# Mutations in a minibinder against a Demequina SRPBCC family protein

The starting design is a helical minibinder of 63 residues with no reliably predicted placement on its target, an SRPBCC family protein from Demequina. All structures and outcomes described here come from computation, and none from experiment.

Target sequence: MTTNKHHHVIGIDAPPGKVYAYVADPSHLVAAMPASNKAHLVSVDRTDDGRVAGFSVEFKMLPGVKRTAVFTREEDVPGRRIVDHNSLGVVFDYGIAPEAGGATLTFDWDGPRMMKALDAAFSHSDRDLDAILEDYKRAIEATV

Starting design: MTDKEMAKAFLKQFRKEAKKVKTDEDKEDLANFAALGIMFGSKGFKEYIEENASEEDLALIYA

In silico complex, binder last:
């Protein structure tokens, strides 16, 4: 397993299955996007057994300009792993490891080649993502 | 680095990549790059882009 430049880790005092269920729900990703994006789910595709297979998010790019990002869930190991790819070339990789008393959630993200050329300019995004993971932790633990 | 410094660096890189565009696929890749930067951007980042993007920049972003 290669380490990503955008690697985030947080401990959560909840069973791995609860962490998985929270992360698997795309509404939580949408809720975590900046408010100025005015992001919303426009569709969710499900497998025959009801698991999320993909979803689409519409967001405000600039005044009068909207974009849709289409996510495909390329890996789905319940309680353990989710990997989503989107139509903009972004990969979101969630790992869930059981721990004594809870779980460790790892989150790795990677972007297309052009975005990697600006990694230093995107360093503030890593801090924002740490804050998002803290919010996920709080929300998940509140239901334990 | 401030939101405005990041937005300035983004526009500089965007314009560098725009000079390499030759195909419709290149145009789509460039527009996706802009969408990603703006989607992850703070309010201050977006405001700088809105204030400082040229008409040429916007035409490529809106492609």
């Amino acid at each position: 397993m290669t380490t990503n430049k955008h690697h985030h880790v947080i401990g959560i005092d909840a069973p791995p299955g609860k962490v998985y269920a929270y992360v698997a729900d795309p509404s939580h990703l949408v809720a975590a996007m900046p408010a100025s994006n005015k992001a919303h789910l426009v569709s969710v595709d499900r497998t025959d057994d009801g698991r999320v297979a993909g979803f689409s998010v519409e967001f405000k790019m600039l005044p009068g300009v909207k974009r849709t990002a289409v996510f495909t869930r390329e890996e789905d190991v319940p309680g353990r792993r989710i990997v989503d790819h989107n139509s903009l070339g972004v990969v979101f990789d969630y790992g869930i490891a059981p721990e004594a008393g809870g779980a460790t959630l790892t989150f790795d993200w990677d972007g297309p080649r052009m975005m990697k050329a600006l990694d230093a300019a995107f360093s503030h995004s890593d801090r924002d993502l740490d804050a998002i993971l803290e919010d996920y932790k709080r929300a998940i633990e509140a239901t334990v | 680095m401030t939101d405005k410094e990041m937005a300035k660096a983004f526009l500089k890189q965007f314009r560098k990549e725009a000079k390499k565009v030759k195909t419709d696929e290149d145009k789509e890749d460039l527009a996706n790059f802009a969408a990603l930067g703006i989607m992850f951007g703070s309010k201050g980042f977006k405001e700088y882009i809105e204030e400082n993007a040229s008409e040429e920049d916007l035409a490529l972003i809106y492609a």

Each design mutates the best design so far and replaces it only if it ranks better. Mutations always refer to the binder.

1. Met1→Pro leaves the ranking about the same and is not kept. The residue lies in the N-terminal loop, and neither version of the binder settles on the target, so there are no contacts to compare.

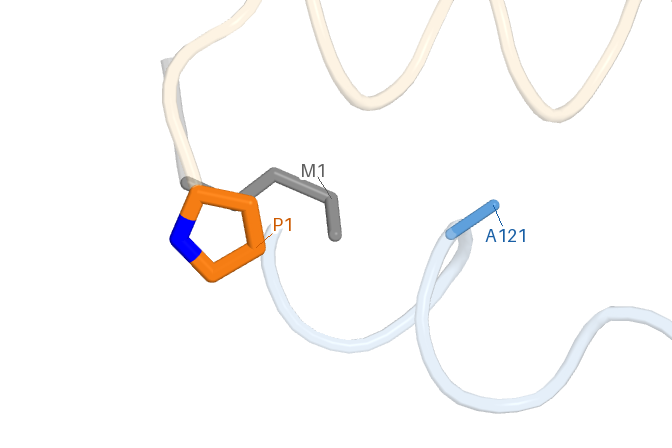
Met1→Pro near target Ala121, with the old side chain in gray, the new one in orange and target residues in blue. Only one of the repeated predictions is pictured each time, with dashes for its possible hydrogen bonds; some don't hold up in repeat predictions, and the text doesn't count them.

2. Leu36→Ala/Ile38→Met is computed to be favorable and is carried forward. The binder now has a defined placement, with helix 2 setting Ala36 against target Met115 and Met38 against target Met61. A smaller side chain at 36 or a more flexible one at 38 may let the helix seat, but their effects are not separated.

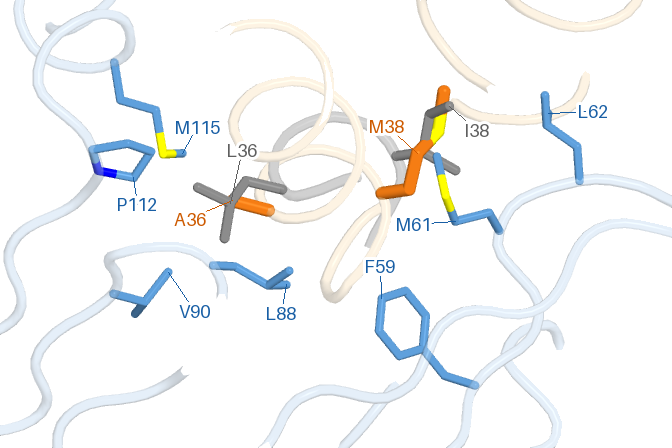
Leu36→Ala/Ile38→Met among target residues including Met61, Leu62, Pro112 and Met115.

3. Ala31→Ser/Ile61→Met ranks better and becomes the best design so far. In helix 2, Ala31 only grazes target Arg67, whereas Ser31 hydrogen-bonds to it through backbone and side chain. In helix 4, binder Met61 rests against the target's own Met61, which isoleucine hardly reaches. Either change could explain the gain, which comes despite binder Ala35 losing that methionine.

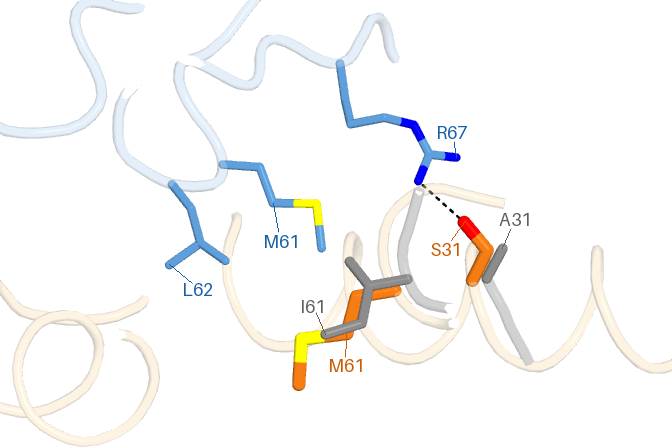
Ala31→Ser/Ile61→Met with target Met61, Leu62 and Arg67.

4. Glu17→Leu is neutral and is set aside. Leucine keeps this helix 1 position against target Met114 and also reaches Leu118. Other contacts form nearby, but binder Phe33 loses target Met114, so gains and losses may cancel.

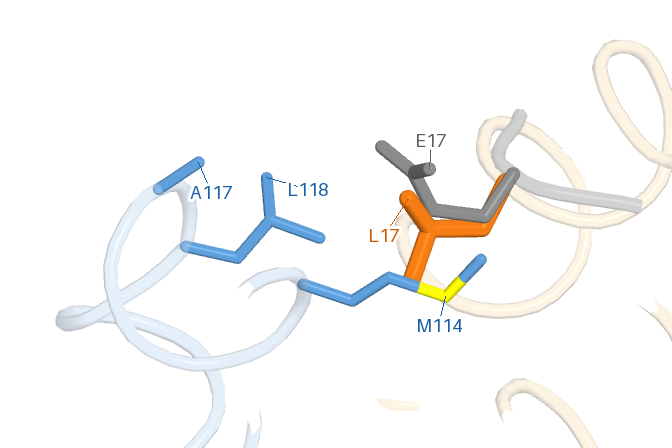
Glu17→Leu beside target Met114, Ala117 and Leu118.

5. Leu30→Phe/Phe33→Tyr/Phe40→Val, all in helix 2, ranks worse and is dropped. Position 30 loses most of its contact with target Met114, while Tyr33 keeps its predecessor's partners. Val40 meets target Trp109 in place of Leu29, Met33, Phe92 and Ile132. The altered nonpolar fit may be responsible, though no single mutation can be blamed.

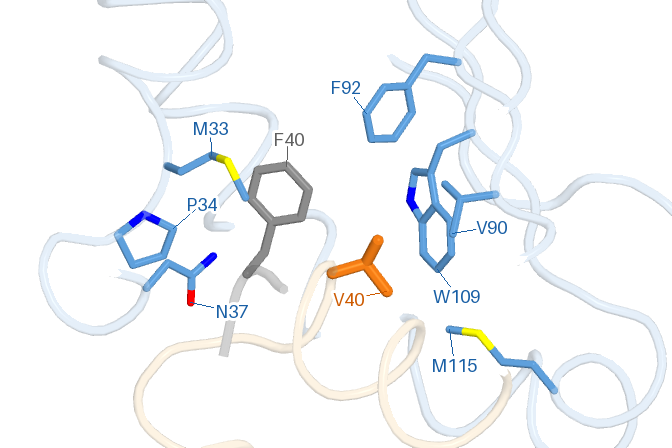
Phe40→Val among target residues including Met33, Phe92 and Trp109.

6. Phe33→Met/Lys46→Phe is computed to be strongly unfavorable and is rejected. The binder no longer has a dependable placement. Beforehand, Phe33 lies against target Met114, Met115 and Leu118, and Lys46 in helix 3 hydrogen-bonds to target Asn37 and the Lys60 backbone. A phenylalanine side chain cannot make those bonds, and methionine may replace the ring at 33 poorly.

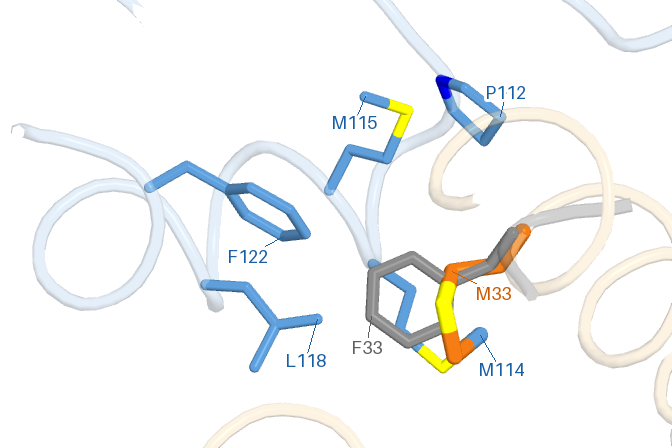
Phe33→Met with target Pro112, Met114, Met115, Leu118 and Phe122.

7. Phe33→Tyr alone ranks about level, so phenylalanine stays. Tyrosine retains target Leu118 and trades Met114 and Met115 for Pro112. Either ring appears acceptable, which suggests that the loss in design 5 involves its other mutations.

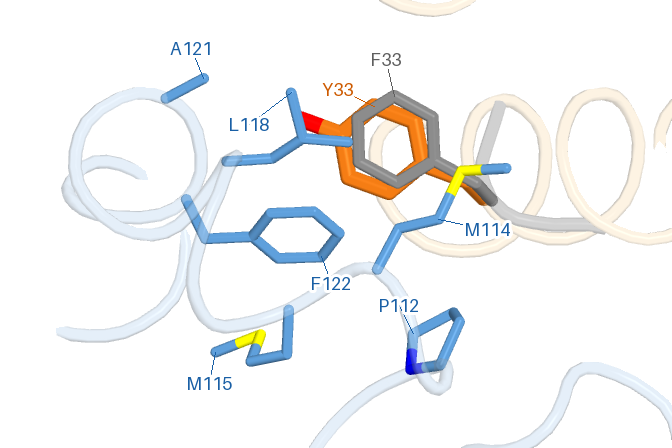
Phe33→Tyr near target Pro112, Met114, Met115 and Leu118.

8. With Asn32→Phe/Met38→Phe, the design ranks worse and is discarded. Its placement becomes uncertain. Binder Asn32 ordinarily hydrogen-bonds to target Arg67 and leans on Leu88, while binder Met38 meets target Met61. Rigid rings may crowd this side of helix 2, and Phe32 lacks the amide needed for the bond.

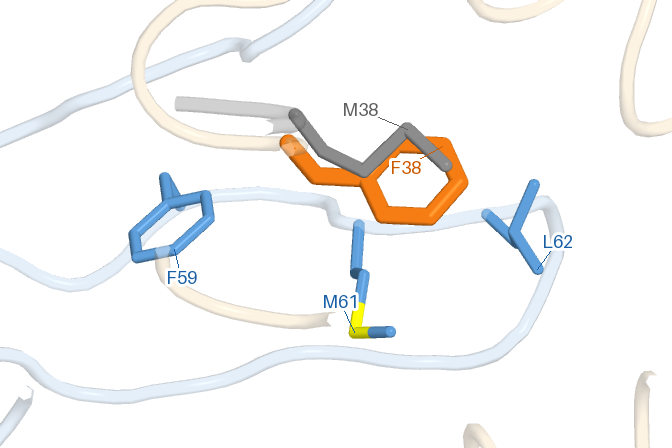
Met38→Phe with target Phe59, Met61 and Leu62.

9. Ser31→Trp/Ala35→Val is computed to be unfavorable and is not retained. Again no clear placement emerges. Tryptophan removes the hydroxyl that bonds to target Arg67, and valine adds bulk where Ala35 sits against target Arg67 and Leu88. There is probably little spare room here.

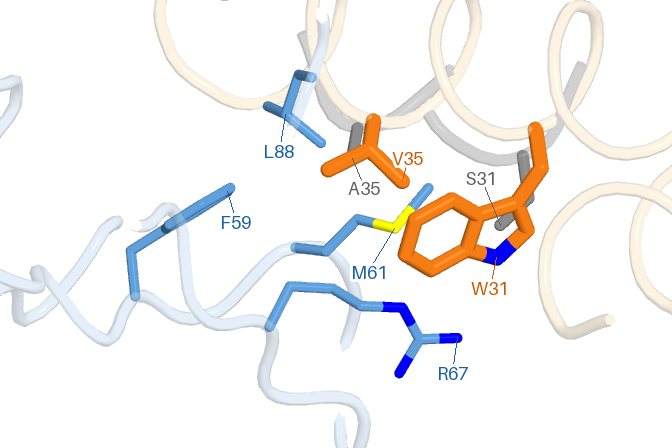
Ser31→Trp/Ala35→Val with target Phe59, Met61, Arg67 and Leu88.

10. Tyr62→Ile ranks better and is adopted. In helix 4, tyrosine contacts target Leu62 and Val65, whereas isoleucine keeps only Val65. Target Met61 regains binder Ala35 and loses binder Met61. A compact aliphatic side chain may let the binder settle more comfortably against these strands.

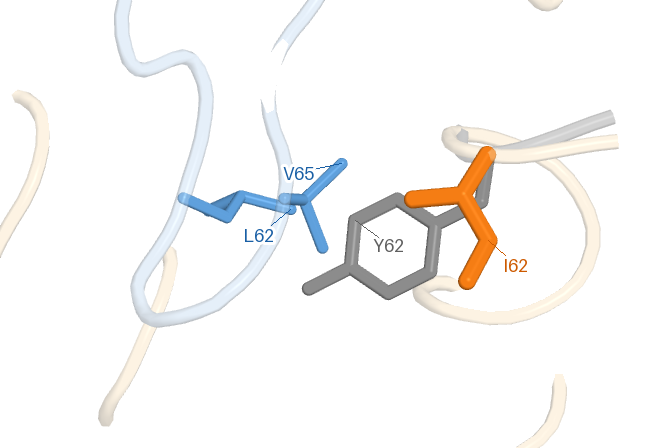
Tyr62→Ile beside target Leu62 and Val65.

11. Ala9→Leu/Phe10→Leu makes little difference and is left out. In helix 1, Leu9 firms up a marginal contact with target Ala121, but Leu10 gives up most of the ring's contact with target Leu118 and Phe122. The changes may offset each other.

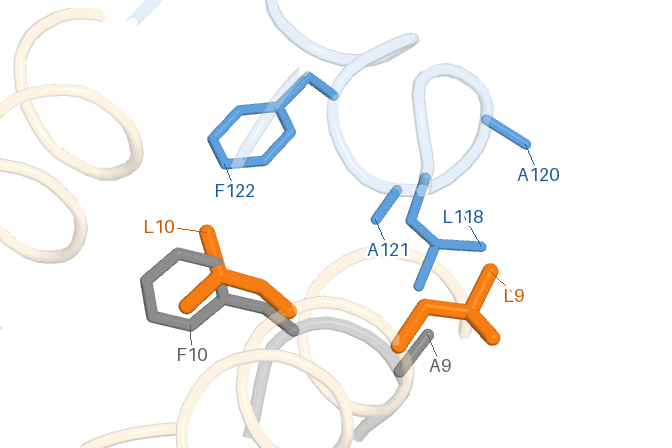
Ala9→Leu/Phe10→Leu with target Leu118, Ala120, Ala121 and Phe122.

12. Gly37→Val is computed to be favorable and joins the best design so far. Glycine scarcely reaches target Met115 and Phe122, while valine nestles against both. It probably fills a nonpolar gap between binder helix 2 and the target helix, outweighing binder Phe10's lost contact with target Phe122.

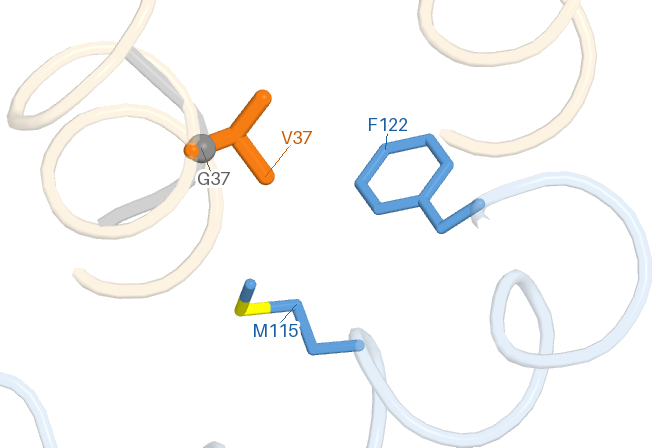
Gly37→Val with target Met115 and Phe122.

13. Glu17→Leu/Asp29→Phe/Lys46→Asn ranks about the same and is not carried forward. Leu17 stays against target Met114, and Phe29 now engages it too. Asn46 preserves the hydrogen bond to target Asn37 but not that to the Lys60 backbone. Elsewhere, helix 2 gains contacts while the binder's N-terminal region loses some.

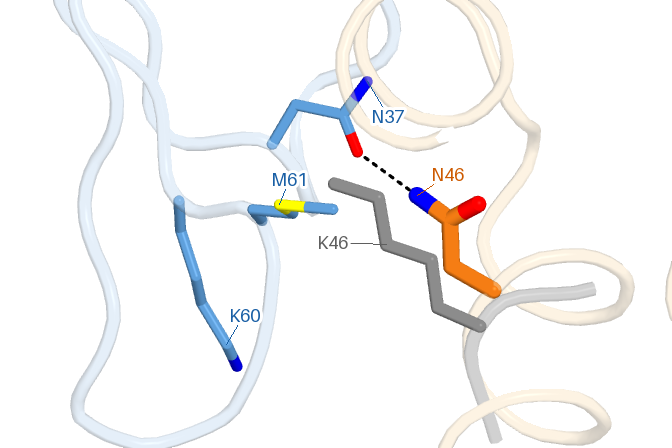
Lys46→Asn with target Asn37, Lys60 and Met61.

14. Met1→Pro/Gly41→Ala ranks better, and both loop mutations are kept. Pro1 gives up methionine's contact with target Ala121 and its backbone hydrogen bond to target His124, only brushing Ser125. Ala41, like glycine, skims target Pro34, Ser36 and Asn37. The contacts do not explain the gain.

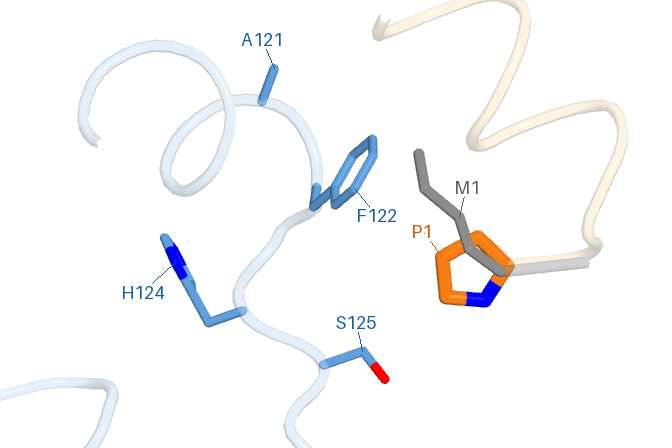
Met1→Pro near target Ala121, Phe122, His124 and Ser125.

15. Lys22→Arg has no appreciable effect, and lysine remains. Neither side chain makes lasting contact with the target from this loop, and the charge is conserved.

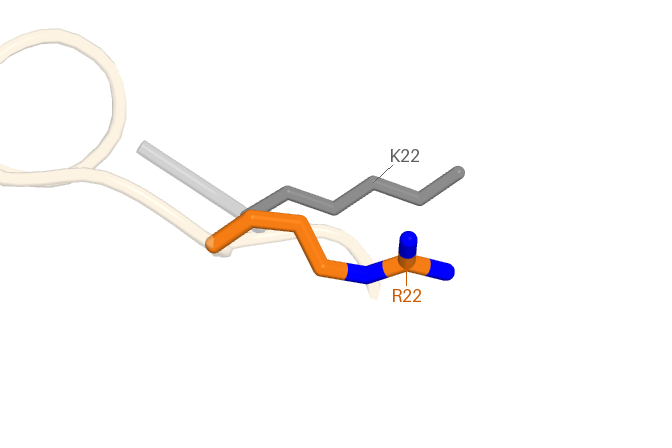
Lys22→Arg, with no target residue near enough to draw.

16. Ala35→Gly/Phe40→Gly/Glu50→Val is computed to be favorable and becomes the best design so far. Gly35 loosens contact with target Met61, Arg67 and Leu88, and Gly40 gives up target Leu29, Met33, Phe92 and Ile132. In helix 3, Val50 offers target Pro63 a nonpolar neighbor in place of a charged one. Binder Asn32 gains a hydrogen bond to the target Ser87 backbone, and binder Ala36 and Met38 reach target Pro112 and Leu62, respectively. Less bulk may help helix 2 seat, although Val50 could also account for the gain.

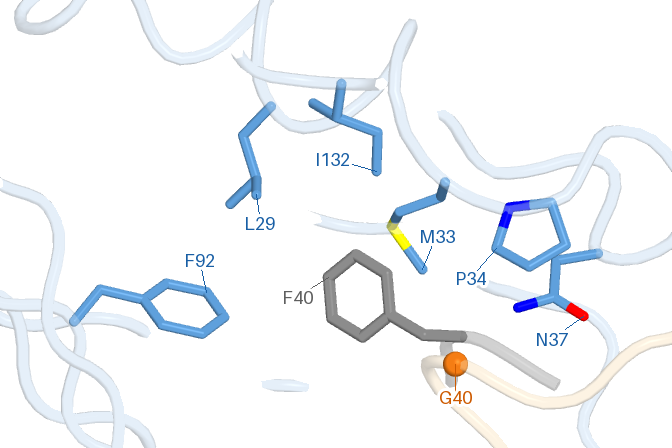
Phe40→Gly among target residues including Leu29, Met33, Phe92 and Ile132.

17. Glu17→Val ranks worse, so glutamate stays. Both touch target Met114, but other contacts shift, and the losses include binder Asn32's bond to target Ser87 and binder Ala36's contact with target Pro112. Since leucine is tolerated here, the cause may be valine's β-branched shape in helix 1 rather than the lost charge.

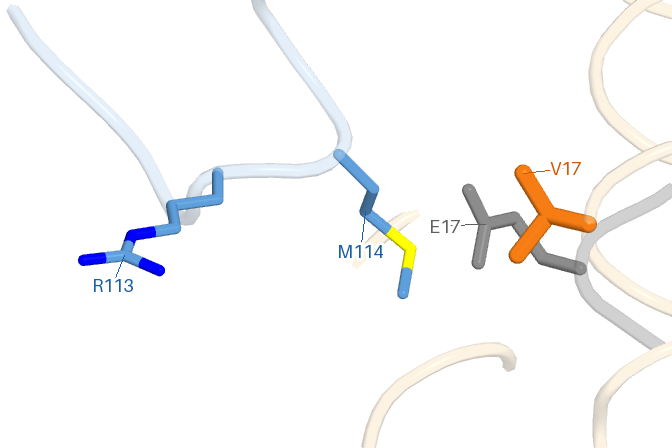
Glu17→Val beside target Arg113 and Met114.

18. Met39→Val/Ala41→Phe/Phe45→Tyr ranks far worse and is rejected. In helix 2, Met39 reaches target Phe59, Phe71, Leu88 and Phe92; valine keeps only Phe59 of these and adds Met33. Binder Phe41 meets target Phe122 as position 45 in helix 3 leaves it, and binder Met38 loses its backbone bond to target Asn37. Withdrawal from the hydrophobic cluster is a plausible cause, though it is not isolated.

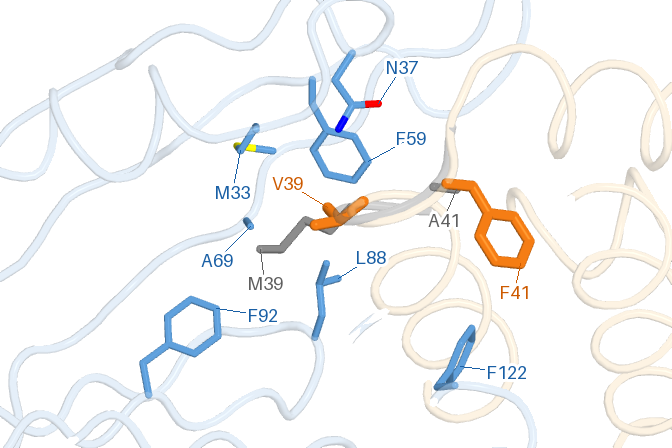
Met39→Val/Ala41→Phe among target residues including Asn37, Phe59, Leu88, Phe92 and Phe122.

19. Gly35→Ala/Met39→Lys is computed to be strongly unfavorable and is discarded. The binder sits differently: Ala35 has no stable partner, and Lys39 lies outside the hydrophobic cluster, against the like-charged target Arg67. Earlier designs accommodate Ala35, so the cost of burying a charge at 39 is the likelier explanation.

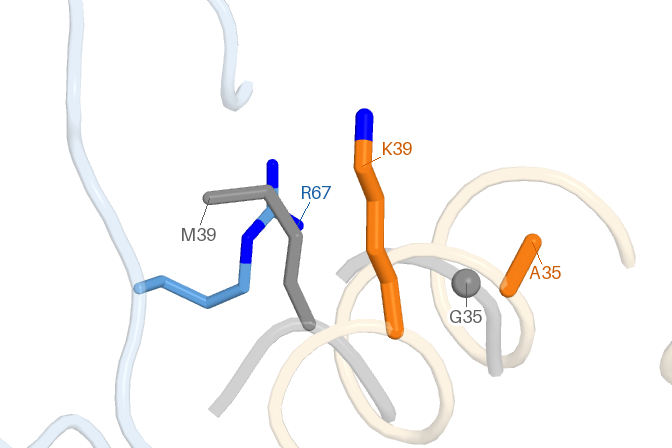
Gly35→Ala/Met39→Lys with target Arg67, the old binder overlaid on the new placement.

Design 16 is the best overall. It ranks far better than the start, and its interface is predicted with confidence. It carries Met1→Pro/Ala31→Ser/Ala35→Gly/Leu36→Ala/Gly37→Val/Ile38→Met/Phe40→Gly/Gly41→Ala/Glu50→Val/Ile61→Met/Tyr62→Ile.

Final design: PTDKEMAKAFLKQFRKEAKKVKTDEDKEDLSNFAGAVMMGASKGFKEYIVENASEEDLALMIA

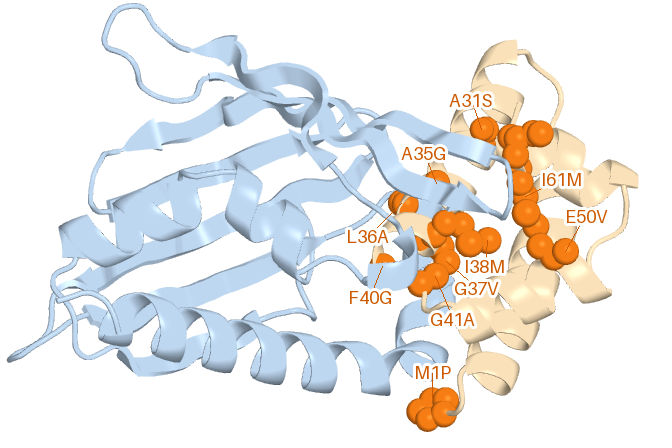
The final complex, with the target in pale blue, the binder in pale orange and side chains that differ from the start as orange spheres.

The predictions favor an interface centered on binder helix 2. Toward the target's strands, it presents long, flexible, nonpolar side chains: Met39 for target Phe59, Phe71, Leu88 and Phe92, and Met38 for target Met61 and Leu62. Toward the target helix bearing Met114, Met115, Leu118 and Phe122, it presents an aromatic ring at 33 and a compact hydrophobe at 37, supported by binder Phe10 and Phe45. Small residues appear to suit 35, 36, 40 and 41, although that evidence comes from combined mutations.

Around this core, the predictions favor small hydrogen-bonding side chains at 31 and 32 for target Arg67, a donor at 46 for target Asn37, and aliphatic residues at 62 and possibly 50 for target Val65 and Pro63. They disfavor valine at 17, as well as combinations that shorten or charge residue 39, crowd 31, 32, 35 or 38, or remove both the ring at 33 and the donor at 46. Extra hydrophobic contact around target Met114 brings no predicted benefit.